# Fitting a nanobody to a nucleotidyltransferase domain

A lysine, long, flexible and positively charged, sits on a short loop between two helical stretches of the target, a polymerase beta nucleotidyltransferase domain-containing protein from Bacteroidota. The site around it includes several phenylalanines and aspartates. The binder is a nanobody, with three binding loops called CDR1, CDR2 and CDR3. Nothing here is measured: both the structures and the effects on binding are computed.

Target sequence: MISQIRDHSEEIKMICKDHFVSKLFLFGSAVNGVFKPESDLDFAVLFSEKLTPLEHGEAFFSLQNALEKLFGRKVDLISYRVVKNPIFKEELDKTKITLYAA

Starting nanobody: EVQLLESGGGEVQPGGSLRLSCAASGFPFALYQMSWYRQAPGKQREWVSTIISPKYTYYAESVKGRFTISRDNAKNTLYLQMSSLRAEDTAVYYCARSIDGDGDGFDEDDYVWGQGTLVTVKP

Predicted starting complex, target first:
Amino acid sequence: MISQIRDHSEEIKMICKDHFVSKLFLFGSAVNGVFKPESDLDFAVLFSEKLTPLEHGEAFFSLQNALEKLFGRKVDLISYRVVKNPIFKEELDKTKITLYAA
Amino acid sequence: EVQLLESGGGEVQPGGSLRLSCAASGFPFALYQMSWYRQAPGKQREWVSTIISPKYTYYAESVKGRFTISRDNAKNTLYLQMSSLRAEDTAVYYCARSIDGDGDGFDEDDYVWGQGTLVTVKP
């Protein structure tokens, strides 16, 4: 699965630039688990700190839609900056792979 | 302004069920991890459950298998379905939104809080 995602590296780059993304991570089953045709893709995003809260929300939903269109499957998108749960954060940090860095 | 308004509390017999709701406004709801906390009289506020996304939900050991957290991002609403209620579940239940920026998730200052809804499980 990771190689299929890396095959879209130019599209990912353009999408991230268009959505004010500072970093985009892949994590979850696409990285370390059993990935099935119906599996969701899990991404975590760090947006530019210049975004207002409204711009942050708009970019979040627009990015999710763009990634779903690009990969043809459901995307679970997480904003990294607001993650506080320590169990989830530990698992995210152990498995994440950087797909884009501004 | 950010608002979190809990509802759905009430009196219930042991073994009963309640569904709590938290209506959120003033922020892009789907962006934020959301949690339920509860506070019994004379006790510290304790974590109950967190939802980060539909796929990632977490529960305190005391409520696993009995409570289910969910959210409806189209309605800006957080839910807690409680079943098999026990006397020790009696508490004011609070909806909580994570703050932006740094925090370890263990401090009350890491969250924005609702006003609470009372759940009473009769002995």

Numbering runs sequentially along each chain, without an antibody scheme. Each variant is built on the running best and compared with it.

Variant 1. Y32->R in CDR1, Y56->N in CDR2 and F106->P in CDR3 together rank worse than the start. Each replacement removes an aromatic ring, but neither design can be placed reliably on the target, so contacts cannot explain the difference.

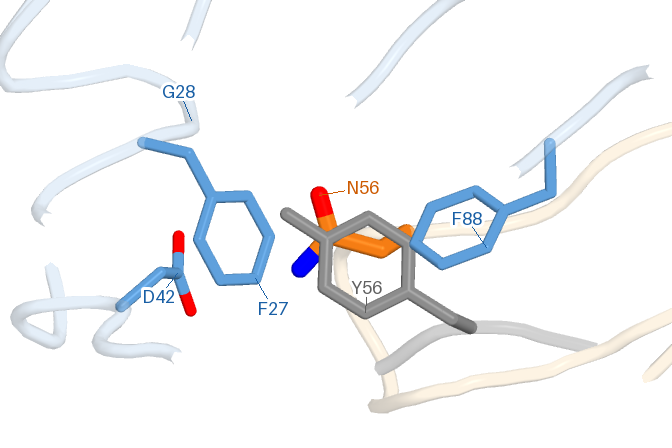
Y56->N near target F27, G28, D42 and F88, with the old side chain in gray, the new one in orange and target residues in blue. Throughout, dashed lines are the polar contacts of just the one model drawn; the text goes by what most predictions agree on, which may be fewer bonds.

Variant 2. G105->A in CDR3 is predicted to impair binding. The extra methyl group may restrict the loop's backbone, though the binding geometry is uncertain both before and after. The start remains the running best.

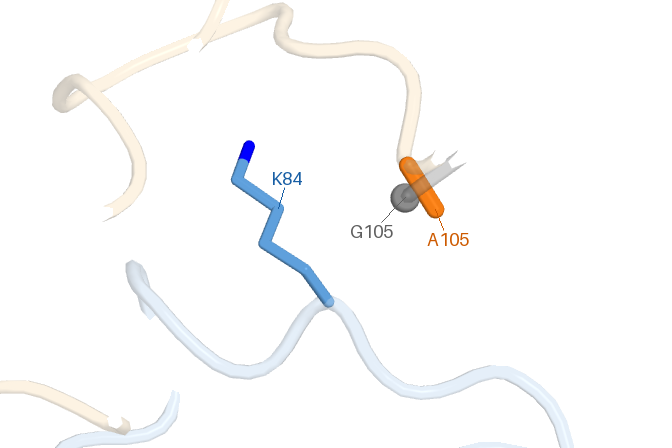
G105->A with target K84.

Variant 3. With P28->T in CDR1, predicted binding is improved. The nanobody now takes a well-defined position, with its T28 resting against G57 and F61 on a target helix. Threonine frees the backbone from proline's ring while staying compact, which may let CDR1 settle there. This becomes the running best.

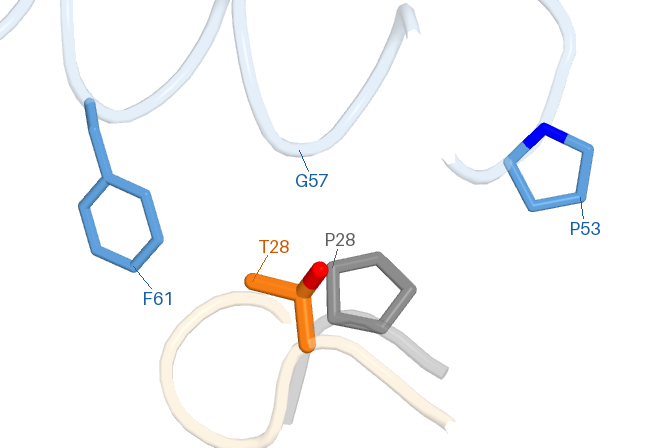
P28->T beside target P53, G57 and F61.

Variant 4. S53->F and Y58->K in CDR2, with G103->R in CDR3, rank far worse. In the running best, S53 hydrogen-bonds to target D76, Y58 lies against target I87, F88 and E91 and hydrogen-bonds to the last, and G103 grazes target K84. The variant has no dependable placement. Crowding at 53 and lost aromatic packing at 58 are both plausible causes.

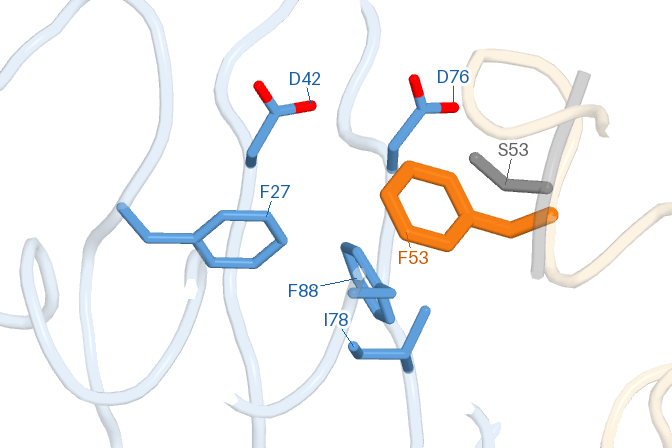
S53->F among target F27, D42, D76, I78 and F88.

Variant 5. Q33->K in CDR1, plus I52->V and S53->A in CDR2, is strongly disfavored by the calculation. Q33 had touched target V83 and K84 and hydrogen-bonded to the backbone of K84 and N85, while I52 sat against target I78 and F88. No clear arrangement survives. A positive charge near the target's lysine could be responsible, as could the trimming of two CDR2 side chains.

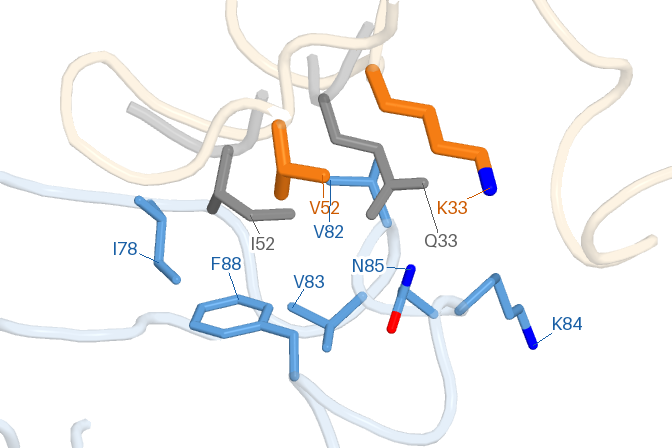
Q33->K and I52->V with target I78, V82, V83, K84, N85 and F88.

Variant 6. Y111->F in CDR3 is expected to hurt. The tyrosine leans on target K84, and without its hydroxyl the complex becomes uncertain. Phenylalanine keeps the ring, so that contact alone does not explain the result.

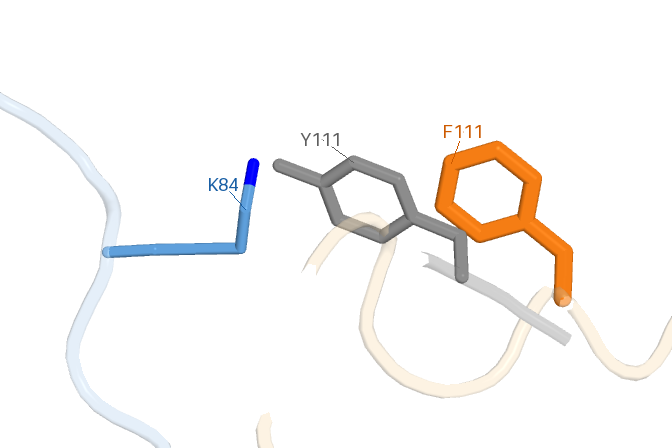
Y111->F next to target K84.

Variant 7. Combining T28->L and L31->I in CDR1 with Y56->D sharply reduces predicted binding. Beforehand, T28 meets target G57 and F61, L31 meets target H56, F60 and S79, and Y56 lies against target F27 and F88 while hydrogen-bonding to D42. Afterwards, the nanobody cannot be placed with confidence. Aspartate removes the ring and could repel D42, although no single replacement can be blamed.

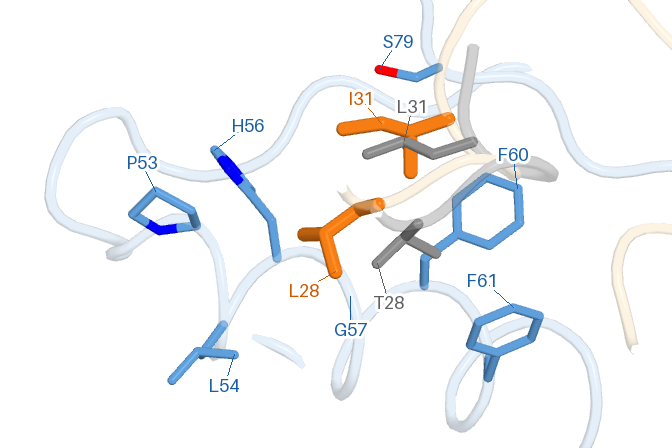
L31->I and T28->L near target P53, H56, G57, F60, F61 and S79.

Variant 8. Y32->F ranks worse. The binder's Y32 rests on target V82, whereas the phenylalanine version has no reliable position. A ring without a hydroxyl should still suit valine, so the contacts leave this loss unexplained.

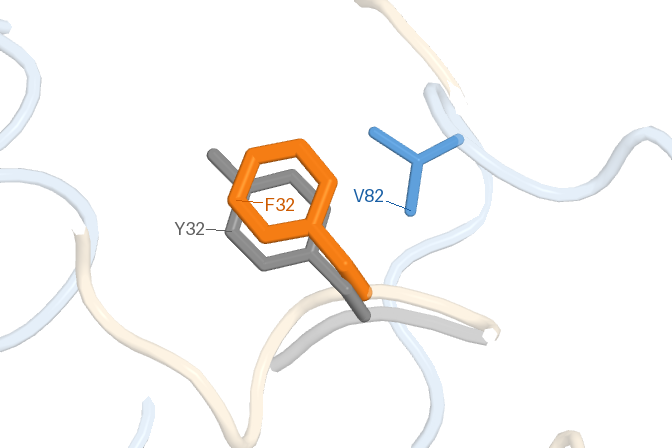
Y32->F beside target V82.

Variant 9. L31->Y leaves predicted binding essentially unchanged. Tyrosine keeps leucine's contacts with target H56, F60 and S79, reaches F47 and V82, and hydrogen-bonds to H56 and S79. Binder Y58 also picks up target N85. The cost of burying a polar group may offset these additions, and the running best keeps leucine.

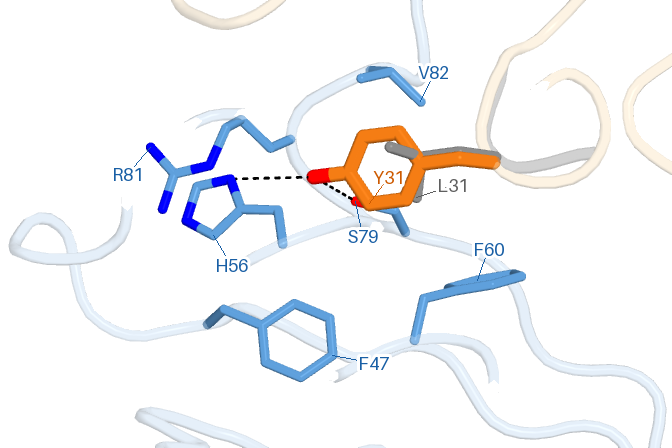
L31->Y among target F47, H56, F60, S79, R81 and V82.

Variant 10. D102->N in CDR3 is disfavored by the calculation. Aspartate only brushes target K84, and asparagine makes an equally marginal contact with target E49. Losing a negative charge near the lysine may matter, but such faint contacts are thin evidence.

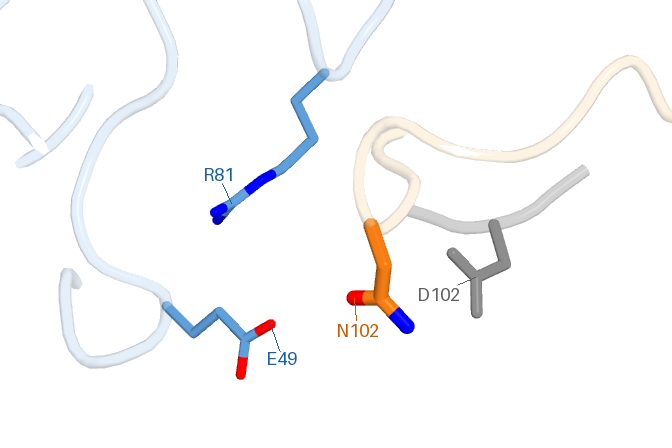
D102->N with target E49 and R81, the old binder laid onto the new pose.

Variant 11. D110->N, also in CDR3, is predicted to improve binding greatly. Aspartate had no consistent partner on the target, but asparagine lies against K84. Other binder residues gather around the same lysine: G103 gains a hydrogen bond through its backbone, D104 gains a packing contact, and G105 bonds backbone to backbone. Removing an acid near a lysine looks unpromising, yet in this aspartate-rich loop it may ease internal repulsion and allow a closer fit. N110 joins T28 in the running best.

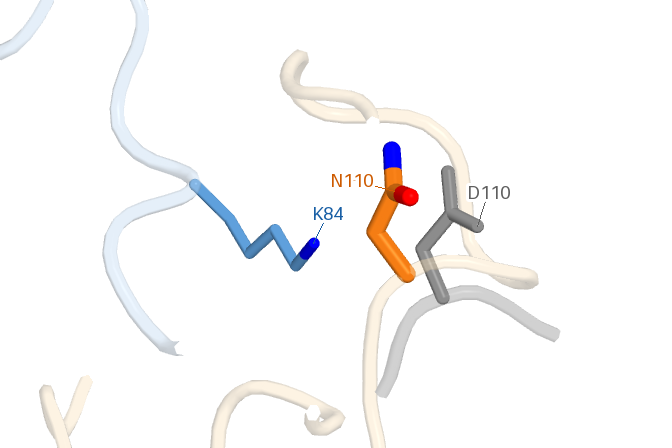
D110->N with target K84.

Variant 12. G101->P in CDR3 ranks far worse. The glycine's backbone hydrogen-bonds to target K84 and to the backbone of target R81, and with proline no trustworthy complex emerges. Proline lacks a backbone NH and allows few conformations, so it probably cannot reproduce this arrangement.

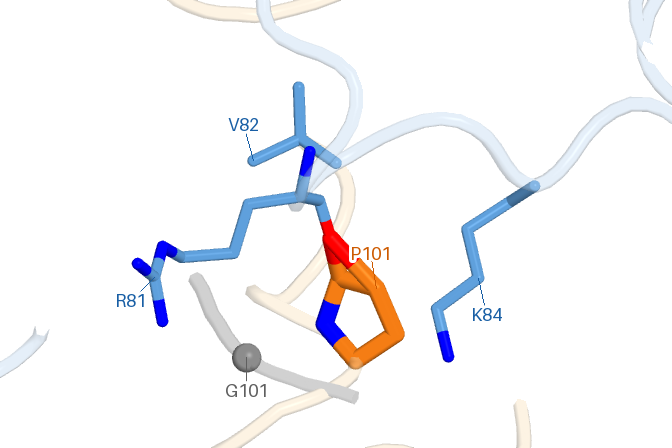
G101->P near target R81, V82 and K84.

Variant 13. T28->F, Q33->W and S53->R are expected to hurt badly as a set. The original residues meet the target's G57 and F61, its K84 and N85, and its D76, respectively. All three replacements are bulkier, and the loss of a defined binding position suggests that at least one does not fit.

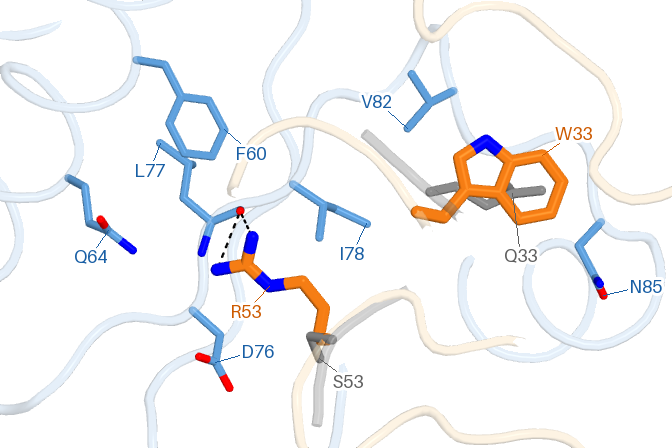
Q33->W and S53->R with target F60, Q64, D76, I78, V82 and N85.

Variant 14. With I52->H alone, predicted binding is greatly reduced. Histidine still touches target F88, but exchanges the contact with I78 for one with V83. A flat, polar ring seems a poor substitute for isoleucine in this hydrophobic patch.

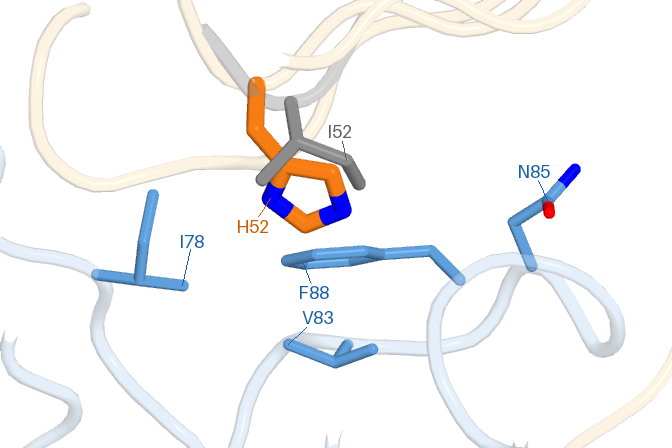
I52->H among target I78, V83, N85 and F88.

Variant 15. I52->V, S53->Y and D102->E together are heavily disfavored by the calculation. They alter the residue that covers target I78 and F88, the one that bonds to D76, and one whose backbone now bonds to K84. The new geometry is unresolved. Valine may leave a gap and tyrosine may crowd its neighbors, but the effects cannot be separated.

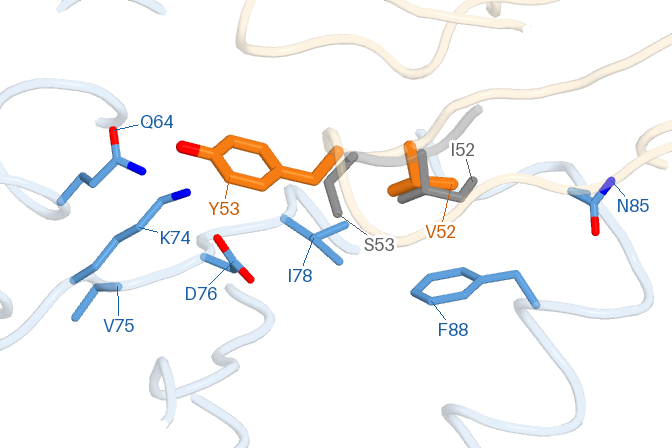
S53->Y and I52->V near target Q64, K74, D76, I78, N85 and F88.

Variant 16. Q33->I, I52->M and Y56->H are predicted to impair binding severely, and yield no convincing placement. Isoleucine cannot make glutamine's side-chain hydrogen bonds to the target backbone at K84 and N85. Methionine reshapes the surface facing target I78 and F88, and histidine may fall short of target D42. Any of these could contribute.

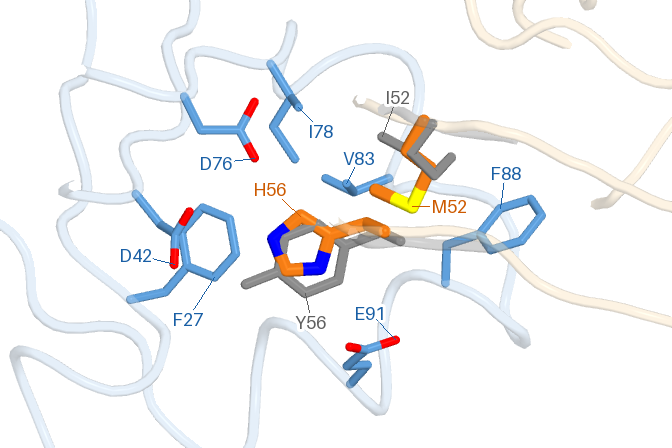
Y56->H and I52->M with target F27, D42, D76, I78, V83 and F88.

Variant 17. L31->K, Y58->M and F106->M rank far worse. In the running best, L31 touches target H56 and F60, Y58 covers target I87 and F88, and F106 rests on target P86. The variant's position is uncertain, perhaps because it puts a charge on a largely nonpolar surface while giving up two rings.

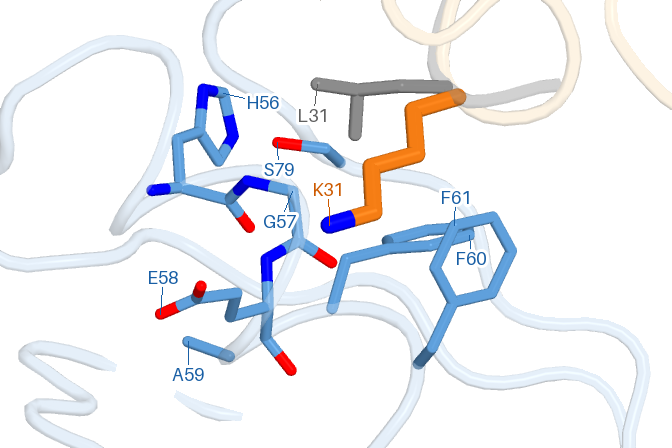
L31->K near target H56, G57, F60, F61 and S79, the variant laid onto the earlier design's pose.

Variant 18. L31->I, Q33->E and S53->T together are favored by the calculation. I31 keeps target H56 and F60 and adds V82. E33 preserves glutamine's packing and its hydrogen bonds to the backbone of target K84 and N85. T53 trades the bond to target D76 for contact with I78, which binder Y56 now also reaches. These modest changes in shape may tighten the fit, though none can be credited alone. L31->I was also in variant 7, suggesting that the trouble there lay with its companions. All three enter the running best.

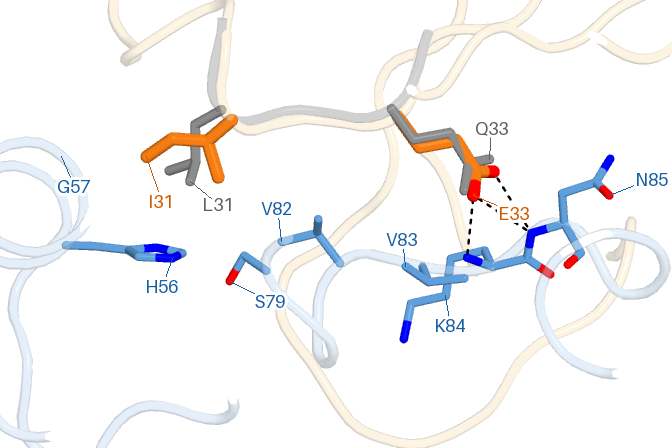
Q33->E and L31->I with target H56, S79, V82, V83, K84 and N85.

Variant 19. G105->S reduces predicted binding. Glycine's backbone bond to target K84 disappears, and serine finds no lasting contact. Binder D104 also loses K84, while binder D100 loses target H56 and V82. Losses this widespread suggest that the loop's shape depends on glycine's flexibility, and G105 stays.

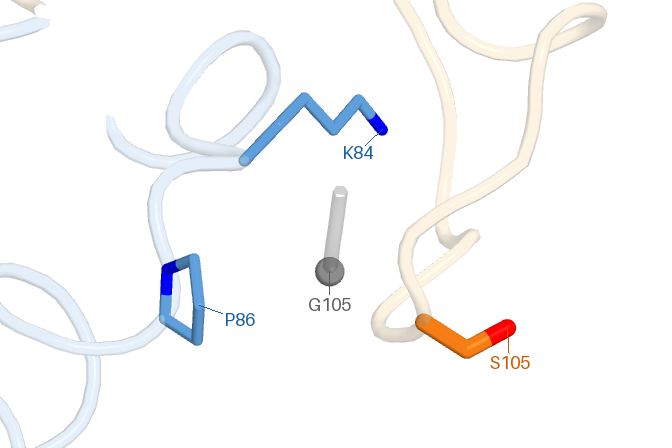
G105->S beside target K84 and P86.

The best design overall is variant 18, which carries P28->T, L31->I, Q33->E, S53->T and D110->N. It ranks far better than the start, and its interface is predicted with confidence.

Final nanobody: EVQLLESGGGEVQPGGSLRLSCAASGFTFAIYEMSWYRQAPGKQREWVSTIITPKYTYYAESVKGRFTISRDNAKNTLYLQMSSLRAEDTAVYYCARSIDGDGDGFDEDNYVWGQGTLVTVKP

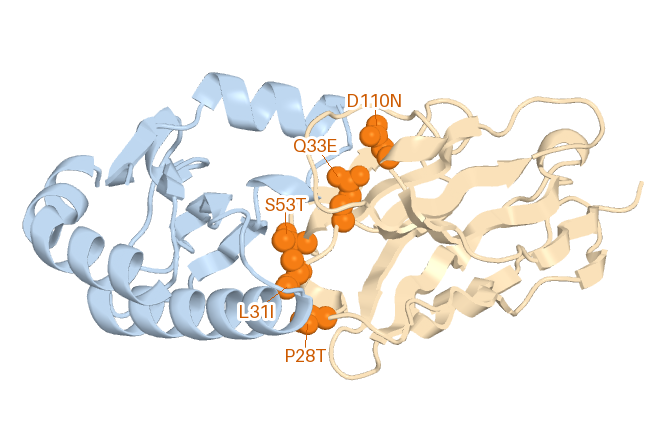
The whole final complex, with the target in pale blue, the binder in pale orange and side chains that differ from the start as orange spheres.

The predictions favor a binder that surrounds the target's K84. CDR3 does this with backbone hydrogen bonds from positions 101, 102, 103 and 105, supported by a neutral asparagine at 110 and tyrosine at 111. From CDR1, glutamate or glutamine at 33 bonds to the backbone of the same target loop.

On either side, they favor closely fitted packing. In CDR1 that means threonine at 28, an uncharged, largely hydrophobic residue at 31 and tyrosine at 32. In CDR2 it means isoleucine at 52, a small residue at 53 and tyrosines at 56 and 58, together covering target F27, I78, I87 and F88. Modelled salt bridges join binder K55 to target D42 and D76, and binder D104 to target K89, though no variant tests them directly.

The calculations argue against replacing the glycines at 101 and 105, putting histidine at 52 or asparagine at 102, and removing the hydroxyls at 32 and 111. Bulky residues at 28, 33 and 53, and the loss of rings at 56, 58 and 106, also look unfavorable, but that evidence comes only from combined replacements.